# Side-chain changes in a nanobody against disulfide bond formation protein D

The target is disulfide bond formation protein D from Bacillus subtilis.

Target sequence: NDAVSGQPSIKGQPVLGKDDAPVTVVEFGDYKCPSCKVFNSDIFPKIQKDFIDKGDVKFSFVNVMFHGKGSRLAALASEEVWKEDPDSFWDFHEKLFEKQPDTEQEWVTPGLLGDLAKSTTKIKPETLKENLDKETFASQVEKDSDLNQKMNIQATPTIYVNDKVIKNFADYDEIKETIEKELKGK

Starting nanobody, numbered sequentially along the chain: EVQLVESGGGLVQPGGSLTLSCAASGSTEPFDLMAWYRQAPGKKRELVAGILIDGSASYADSVKGRFTISRDNAKNSVYLQMNSLRAEDTAVYYCAVFSSGPGSSSHWGQGTLVTVSS

Structure prediction before any mutation:
């Protein structure tokens, strides 16, 4: 992973946690990426419990679209949820990863995304599907793509703790120790 | 077509050891992440250990110090050495492999049962 050191901007990105949290964790991720599902299910809940819920960390997600139209559809839907119903974003986000199947197949469809929005957000499925078709939130997705290029993101997930890139995204001890060091350096 | 074959499960007494093996066939490239998951009856499948292509390993808290994951990239194989086994380690263990980047995919084995019982 040759990602560039330096703190990625979270302007305009989904954020979980207190705005004044001293440490920022950023995931560059793709809803179709199996390793990102591993991070979301097995690692992220520990970060949330140990740091986000305590006000020490704010967490942000930046879309990477490595898997074609399905990745883009998922990214467009996520940007709409963040804009129109931000309180529901993280539930939508987690449930979308839960829908990722264990097998290789095209699974991200406007229908699935609409059903997920219905069950997790206040956004009407018809509104979401229309906006997916029109690519209403393309500019937000393009801002994510620009940031991915700036940071030289070549694999997902890529995890930043402030300006530090995590070497093993599946190693919670590495992530925890990096966060703790950053907290002490405040 | 990628196919995963697990082996090495069985019945063992508490404090005993087992080695699980998983061989992946049908891929021309090594996987970015190879992992062992387990699922006990009535529980969700959980990540036990993972190992990146460069050998960097990670472990669930419940198995640290007792389990060691390793991989052989030339054989497209991953191993789990399980020592000091406890009753709570009883589960079906699944091998899983993941690639990252464009065109990434996941593949899962059928599972091998580990029973730890006196």
């Amino acid at each position: 992973n040759d990602a560039v050191s330096g703190q990625p901007s979270i302007k305009g990105q989904p954020v979980l946690g207190k705005d004044d949290a001293p440490v920022t964790v950023v995931e560059f991720g793709d809803y179709k990426c199996p390793s990102c599902k591993v991070f979301n299910s097995d690692i992220f809940p520990k970060i949330q419990k140990d740091f986000i819920d305590k006000g020490d960390v704010k967490f942000s997600f930046v879309n990477v679209m490595f898997h074609g139209k399905g990745s883009r559809l998922a990214a467009l839907a996520s940007e709409e949820v963040w804009k129109e119903d931000p309180d529901s974003f993280w539930d939508f986000h987690e449930k979308l990863f839960e829908k990722q199947p264990d097998t290789e197949q095209e699974w991200v469809t406007p229908g699935l995304l609409g059903d997920l929005a219905k069950s997790t957000t206040k956004i009407k499925p018809e509104t979401l599907k229309e906006n997916l078709d029109k690519e209403t939130f393309a500019s937000q997705v393009e801002k994510d793509s620009d940031l991915n290029q700036k940071m030289n993101i070549q694999a997902t997930p890529t995890i930043y703790v402030n300006d530090k890139v995590i070497k093993n995204f599946a190693d919670y001890d590495e992530i925890k120790e990096t966060i703790e060091k950053e907290l002490k350096g405040k | 077509e990628v196919q995963l074959v697990e082996s090495g499960g069985g019945l063992v007494q508490p404090g005993g050891s087992l080695t699980l093996s998983c061989a992946a066939s049908g891929s021309t490239e090594p996987f970015d992440l190879m992992a062992w998951y387990r699922q006990a009856p009535g529980k969700k499948r959980e990540l036990v250990a993972g190992i990146l292509i460069d050998g960097s390993a990670s472990y669930a808290d419940s198995v640290k110090g007792r389990f060691t994951i390793s991989r052989d990239n030339a054989k497209n194989s991953v191993y789990l050495q399980m020592n000091s086994l406890r009753a709570e380690d009883t589960a079906v263990y699944y091998c899983a492999v993941f690639s990252s980047g464009p065109g990434s995919s996941s593949h899962w084995g059928q599972g091998t049962l580990v029973t730890v019982s006196s």

All structures and binding outcomes are predictions from modeled interfaces, not measurements.

## Ser105Thr

The first step makes the change Ser105Thr in the binder's CDR3, where serine hydrogen-bonds to and rests against target Glu104. The variant is a stronger predicted binder than the starting design and becomes the template for further changes.

Threonine only grazes target Pro34 and Glu104. Binder Gly103 gains a backbone hydrogen bond with target Phe66, while binder Ser100 loses its bond to target Ser35, so the benefit may come from the loop settling differently.

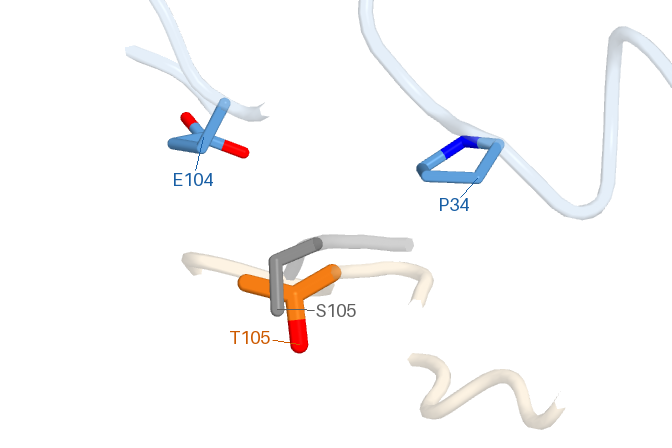
Ser105Thr beside target Pro34 and Glu104, with the old side chain gray, the new one orange and target residues blue. Dashes in these pictures mark polar contacts in a single prediction; a bond that most other predictions lack is treated as absent in the text.

## Ser58Ala and Ser99Thr

This step pairs Ser58Ala in CDR2 with Ser99Thr in CDR3. Binder Ser58 bonds to the backbone of target Ala170 and lies against Asp171; binder Ser99 brushes target Ser35. With both changes, predicted binding comes out stronger than for the template, and both are kept.

Ala58 retains only the packing, and Thr99 still makes little contact. These contacts do not explain the gain.

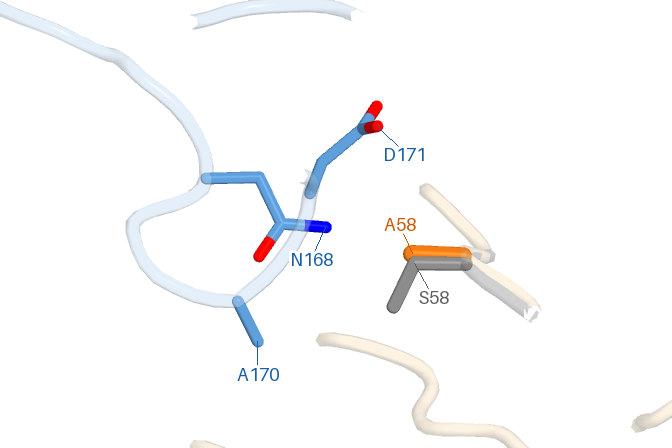
Ser58Ala with target Asn168, Ala170 and Asp171.

## Ser100Ile

Ser100Ile replaces a CDR3 residue whose backbone hydrogen-bonds with that of target Thr156. Variant and template are predicted to bind about the same, so the template stands.

Isoleucine keeps that bond and adds packing against target Ala155. Binder Ser106 loses its bond to target Asp102, possibly offsetting the added contact.

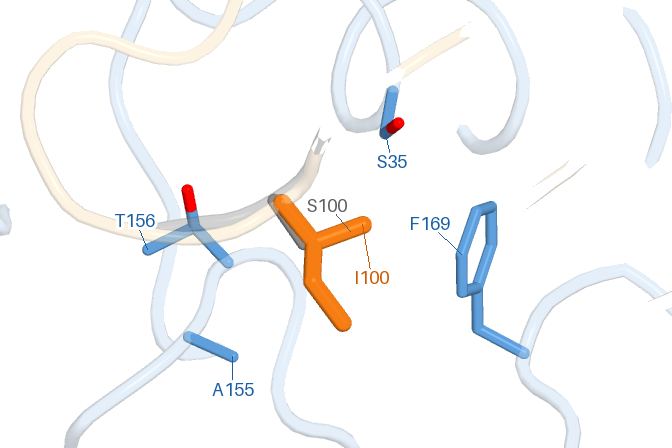
Ser100Ile with target Ser35, Ala155, Thr156 and Phe169.

## Ala58Ser and Ser106Val

Ala58Ser restores serine beside target Asp171. Ser106Val replaces a CDR3 residue that touches target Pro34 and bonds to the Asp102 backbone. Given both changes, the binder is expected to bind about as before, and neither is kept.

Ser58 regains its bond to target Ala170, Val106 keeps only the Pro34 contact, and binder Leu33 loses its packing against target Phe169. Gains and losses may cancel.

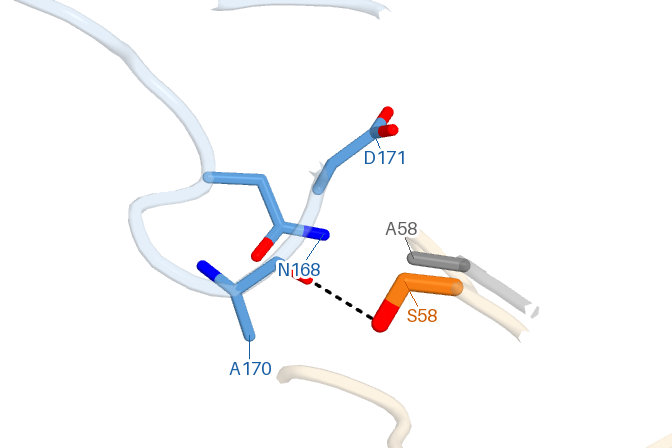
Ala58Ser with target Asn168, Ala170 and Asp171.

## Ala58Lys and Phe98Ile

Ala58Lys again alters the neighbor of target Asp171, while Phe98Ile removes a CDR3 ring lying against target Pro34 and Val38. This variant is a far weaker predicted binder than the template and is dropped.

It has no reliably modeled placement, so its contacts are unknown. Isoleucine may cover the target helix poorly, or lysine may be too long for its site.

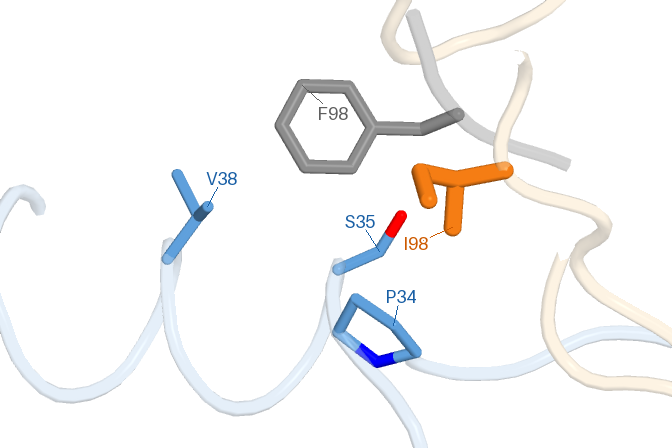
Phe98Ile with target Pro34, Ser35 and Val38.

## Ser104Asp and Thr105Lys

Ser104Asp and Thr105Lys add charges to CDR3, where Ser104 hydrogen-bonds to target His67 and Thr105 grazes target Pro34. With this pair, computed binding comes out weaker, and the template stays.

Asp104 keeps the His67 bonds and touches target Cys33, while Lys105 forms a salt bridge with target Glu104. However, binder Leu33, Ser100 and Ser106 lose interactions with target Phe169, Thr156 and Asp102, respectively, which may outweigh the new charge pair.

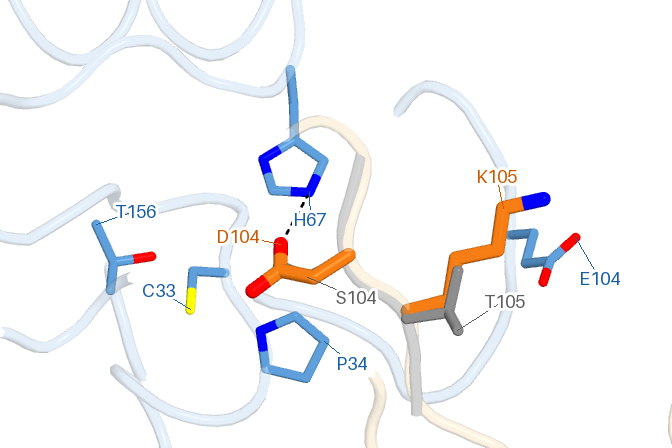
Ser104Asp and Thr105Lys with target Cys33, Pro34, His67, Glu104 and Thr156.

## Ser100Met and Ser106Gly

Ser100Met changes the backbone partner of target Thr156, and Ser106Gly removes a side chain contacting target Pro34 and Asp102. Against the template, the variant is predicted to bind tighter, and both changes carry forward.

Met100 keeps the backbone bond and packs against target Ala155, Thr156 and Phe169, whereas Gly106 makes only light contact. Flexible methionine plausibly reaches nonpolar surface that isoleucine misses, though glycine may also contribute.

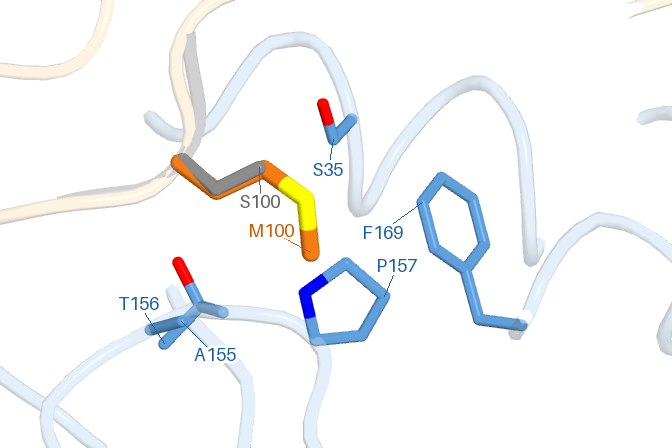
Ser100Met with target Ser35, Ala155, Thr156, Pro157 and Phe169.

## Phe98Gln and Pro102Ile

Phe98Gln replaces the ring on target Pro34 and Val38, and Pro102Ile alters the CDR3 contact with target Phe66. Given these changes, the binder is expected to bind far worse, so both are discarded.

Gln98 hydrogen-bonds to target Ser35 but leaves Val38, while Ile102 still meets Phe66. Despite some gains elsewhere, interactions with target Asp42 and Asn168 are lost. New polar bonds appear to be a poor substitute for the ring's packing, although losing proline's rigidity could also matter.

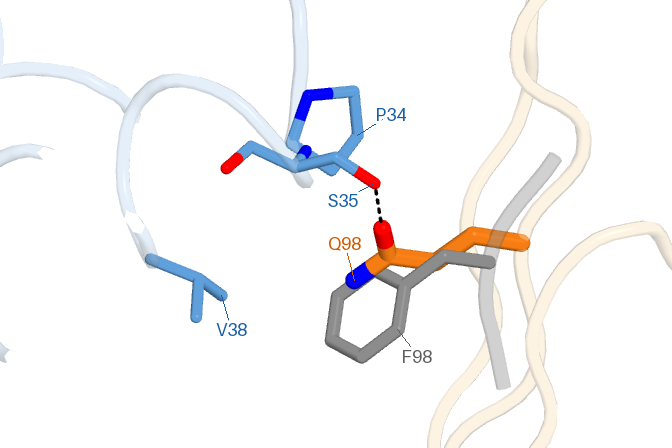
Phe98Gln with target Pro34, Ser35 and Val38.

## Phe98Trp and Met100Ser

Phe98Trp enlarges the ring on target Pro34 and Val38; Met100Ser shortens the side chain on target Ala155, Thr156 and Phe169. The variant is a much weaker predicted binder, leaving the template unchanged.

Trp98 keeps the ring's partners, but Ser100 packs only against Ala155. Binder Arg45 loses its salt bridge to target Asp102, and binder Leu47 and Ser56 also lose interactions. The larger ring may shift the whole binder, but its effect is not isolated.

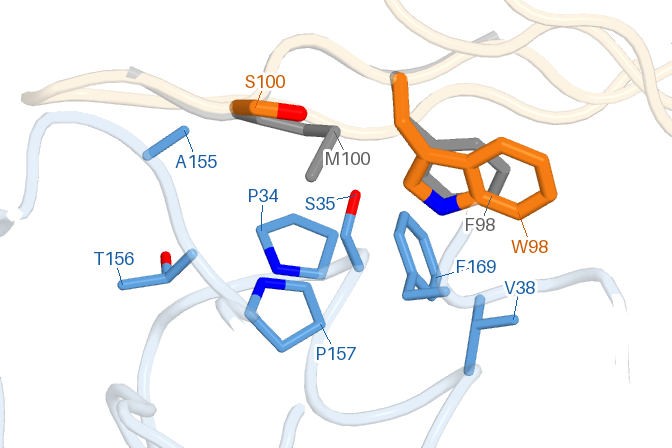
Phe98Trp and Met100Ser with target residues including Pro34, Val38, Ala155 and Phe169.

## Leu33Ile and Met100Asn

Leu33Ile reshapes the CDR1 contact with target Phe169, and Met100Asn replaces the methionine spanning target Ala155, Thr156 and Phe169. With both, modeled binding comes out far weaker than for the template, and neither is kept.

Ile33 still touches Phe169, while Asn100 loses it and bonds to target Ser35. Binder Tyr37 and Ser56 lose hydrogen bonds to target Asp42 and Asn168. A polar amide may suit this patch poorly, or isoleucine's branching may disturb the fit.

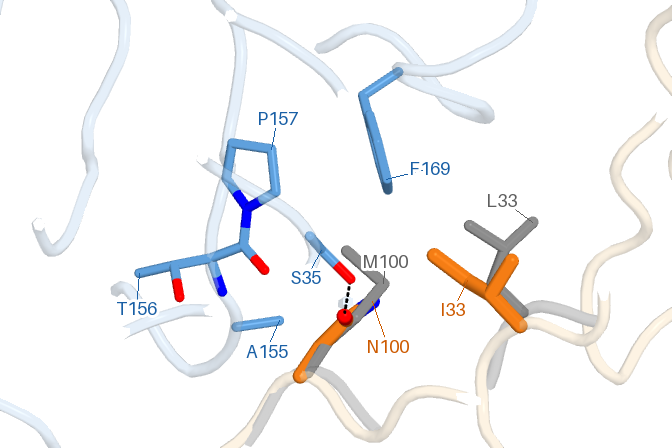
Leu33Ile and Met100Asn with target Ser35, Ala155, Thr156, Pro157 and Phe169.

## Gly103Val and Ser104Ile

Gly103Val and Ser104Ile enlarge CDR3 residues that hydrogen-bond to the target's Phe66 backbone and His67, respectively. Compared with the template, the variant is predicted to bind far more weakly and is set aside.

Val103 merely brushes His67, and Ile104 lies against target Lys32, Pro34 and His67. The original hydrogen bonds at both positions disappear, and new contacts along the loop apparently cannot replace them.

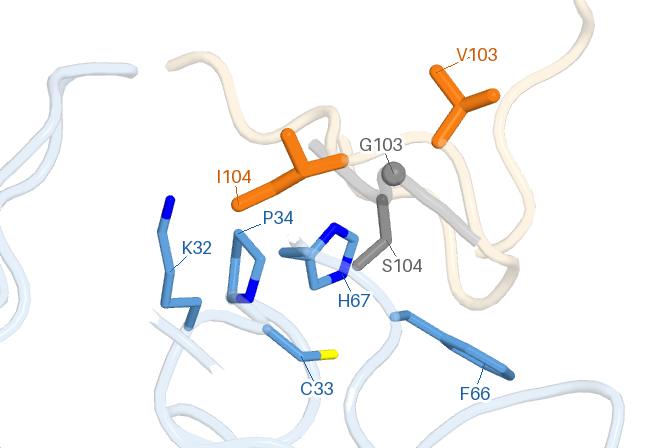
Gly103Val and Ser104Ile with target Lys32, Cys33, Pro34, Phe66 and His67.

## Thr105Arg

Thr105Arg replaces a threonine that now rests against target Glu104. Given this change, the binder is expected to bind about as well as before, so threonine stays.

Arginine keeps the packing and adds a salt bridge to Glu104. The cost of desolvating the charges and ordering a long side chain may cancel the attraction.

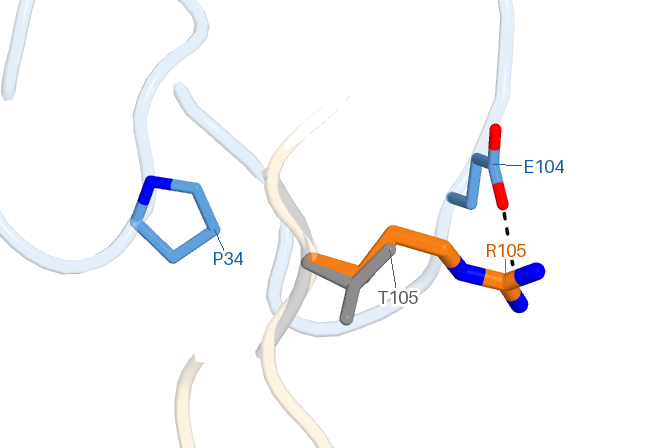
Thr105Arg with target Pro34 and Glu104.

## Leu33Phe and Ala57Pro

Leu33Phe changes the residue against target Phe169, and Ala57Pro changes a CDR2 residue that skims target Asn168 and Asp171. The variant is a slightly stronger predicted binder and becomes the template.

Phe33 reaches target Ala170 as well as Phe169, while Pro57 remains peripheral. Binder Leu47 gains a backbone bond to target Asp42, and binder Ala58 meets Ala170; binder Tyr37 loses its Asp42 bond and Met100 its Thr156 packing. Broader aromatic contact or a stiffer CDR2 could explain the small gain.

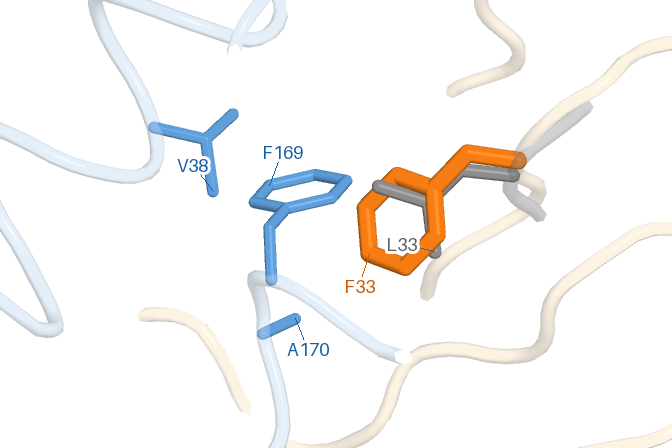
Leu33Phe with target Val38, Phe169 and Ala170.

## Ile53Val

Ile53Val trims a CDR2 residue with no persistent target contact. With it, predicted binding comes out about equal to that of the template, which is retained.

Valine also stays clear of the target, consistent with the neutral result, although binder Met100 regains packing against target Thr156 and binder His107 bonds to target Glu104.

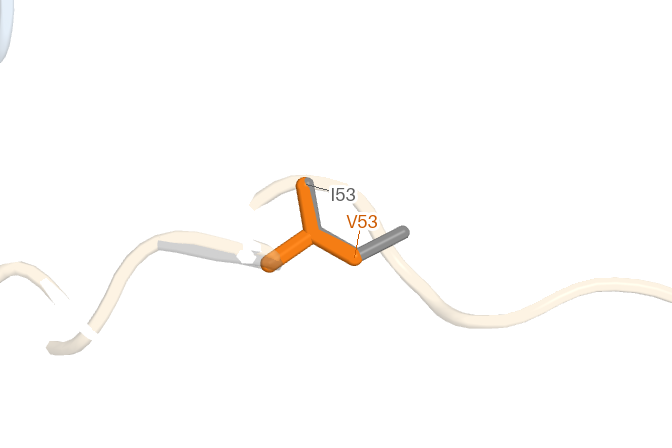
Ile53Val, with no target residue near enough to draw.

## Met100Ser and Gly103Phe

Met100Ser shortens the side chain on target Ala155 and Phe169, and Gly103Phe adds a ring to the backbone partner of target Phe66. Variant and template are predicted to bind about the same, and the template stands.

Both positions keep their backbone bonds. Ser100 loses methionine's packing, but Phe103 lies against target His67 and binder Asp54 gains a salt bridge with target Lys167, which may compensate.

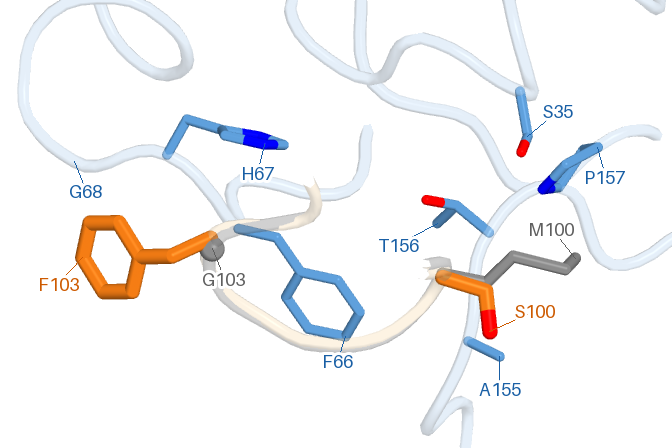
Met100Ser and Gly103Phe with target residues including Phe66, His67, Ala155 and Thr156.

## Leu33Phe, Ala57Pro, Ser58Ala, Ser99Thr, Ser100Met, Ser105Thr and Ser106Gly together

The best design overall is the template carrying these seven changes. It is predicted to bind far better than the starting nanobody, and its interface is modeled with confidence.

Final sequence: EVQLVESGGGLVQPGGSLTLSCAASGSTEPFDFMAWYRQAPGKKRELVAGILIDGSPAYADSVKGRFTISRDNAKNSVYLQMNSLRAEDTAVYYCAVFTMGPGSTGHWGQGTLVTVSS

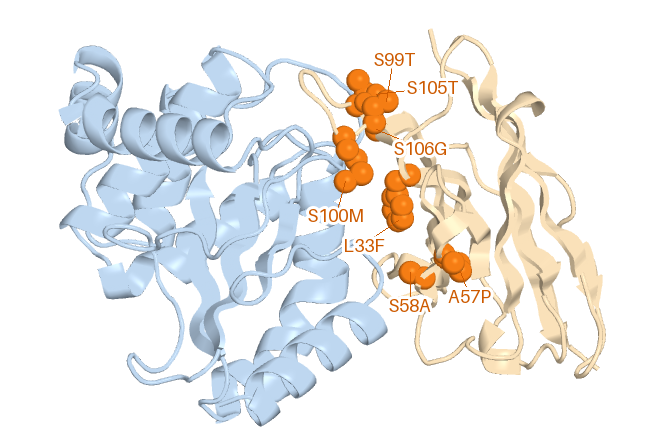
The final complex, with the target pale blue, the binder pale orange and side chains that differ from the start as orange spheres.

The predictions favor nonpolar coverage of two target patches: binder Phe98 on target Pro34 and Val38, and binder Phe33 and Met100 around target Phe169. Every variant replacing Phe98 fares far worse, though each carries a second change. A long nonpolar side chain appears useful at position 100, but serine is tolerated there alongside Phe103.

They also favor preserving the hydrogen bonds from binder positions 56, 100, 103 and 104 to target Asn168, Thr156, Phe66 and His67, respectively. Framework Arg45 and Lys64 supply salt bridges to target Asp102 and Asp173, and framework Leu47 meets target Asp42. Small residues suit binder positions 58 and 106, and threonine suffices at 105, where an added salt bridge brings no clear predicted gain. The changes to avoid are paired branched aliphatic residues at 103 and 104, and those that gain a local polar contact at the expense of the surrounding interface.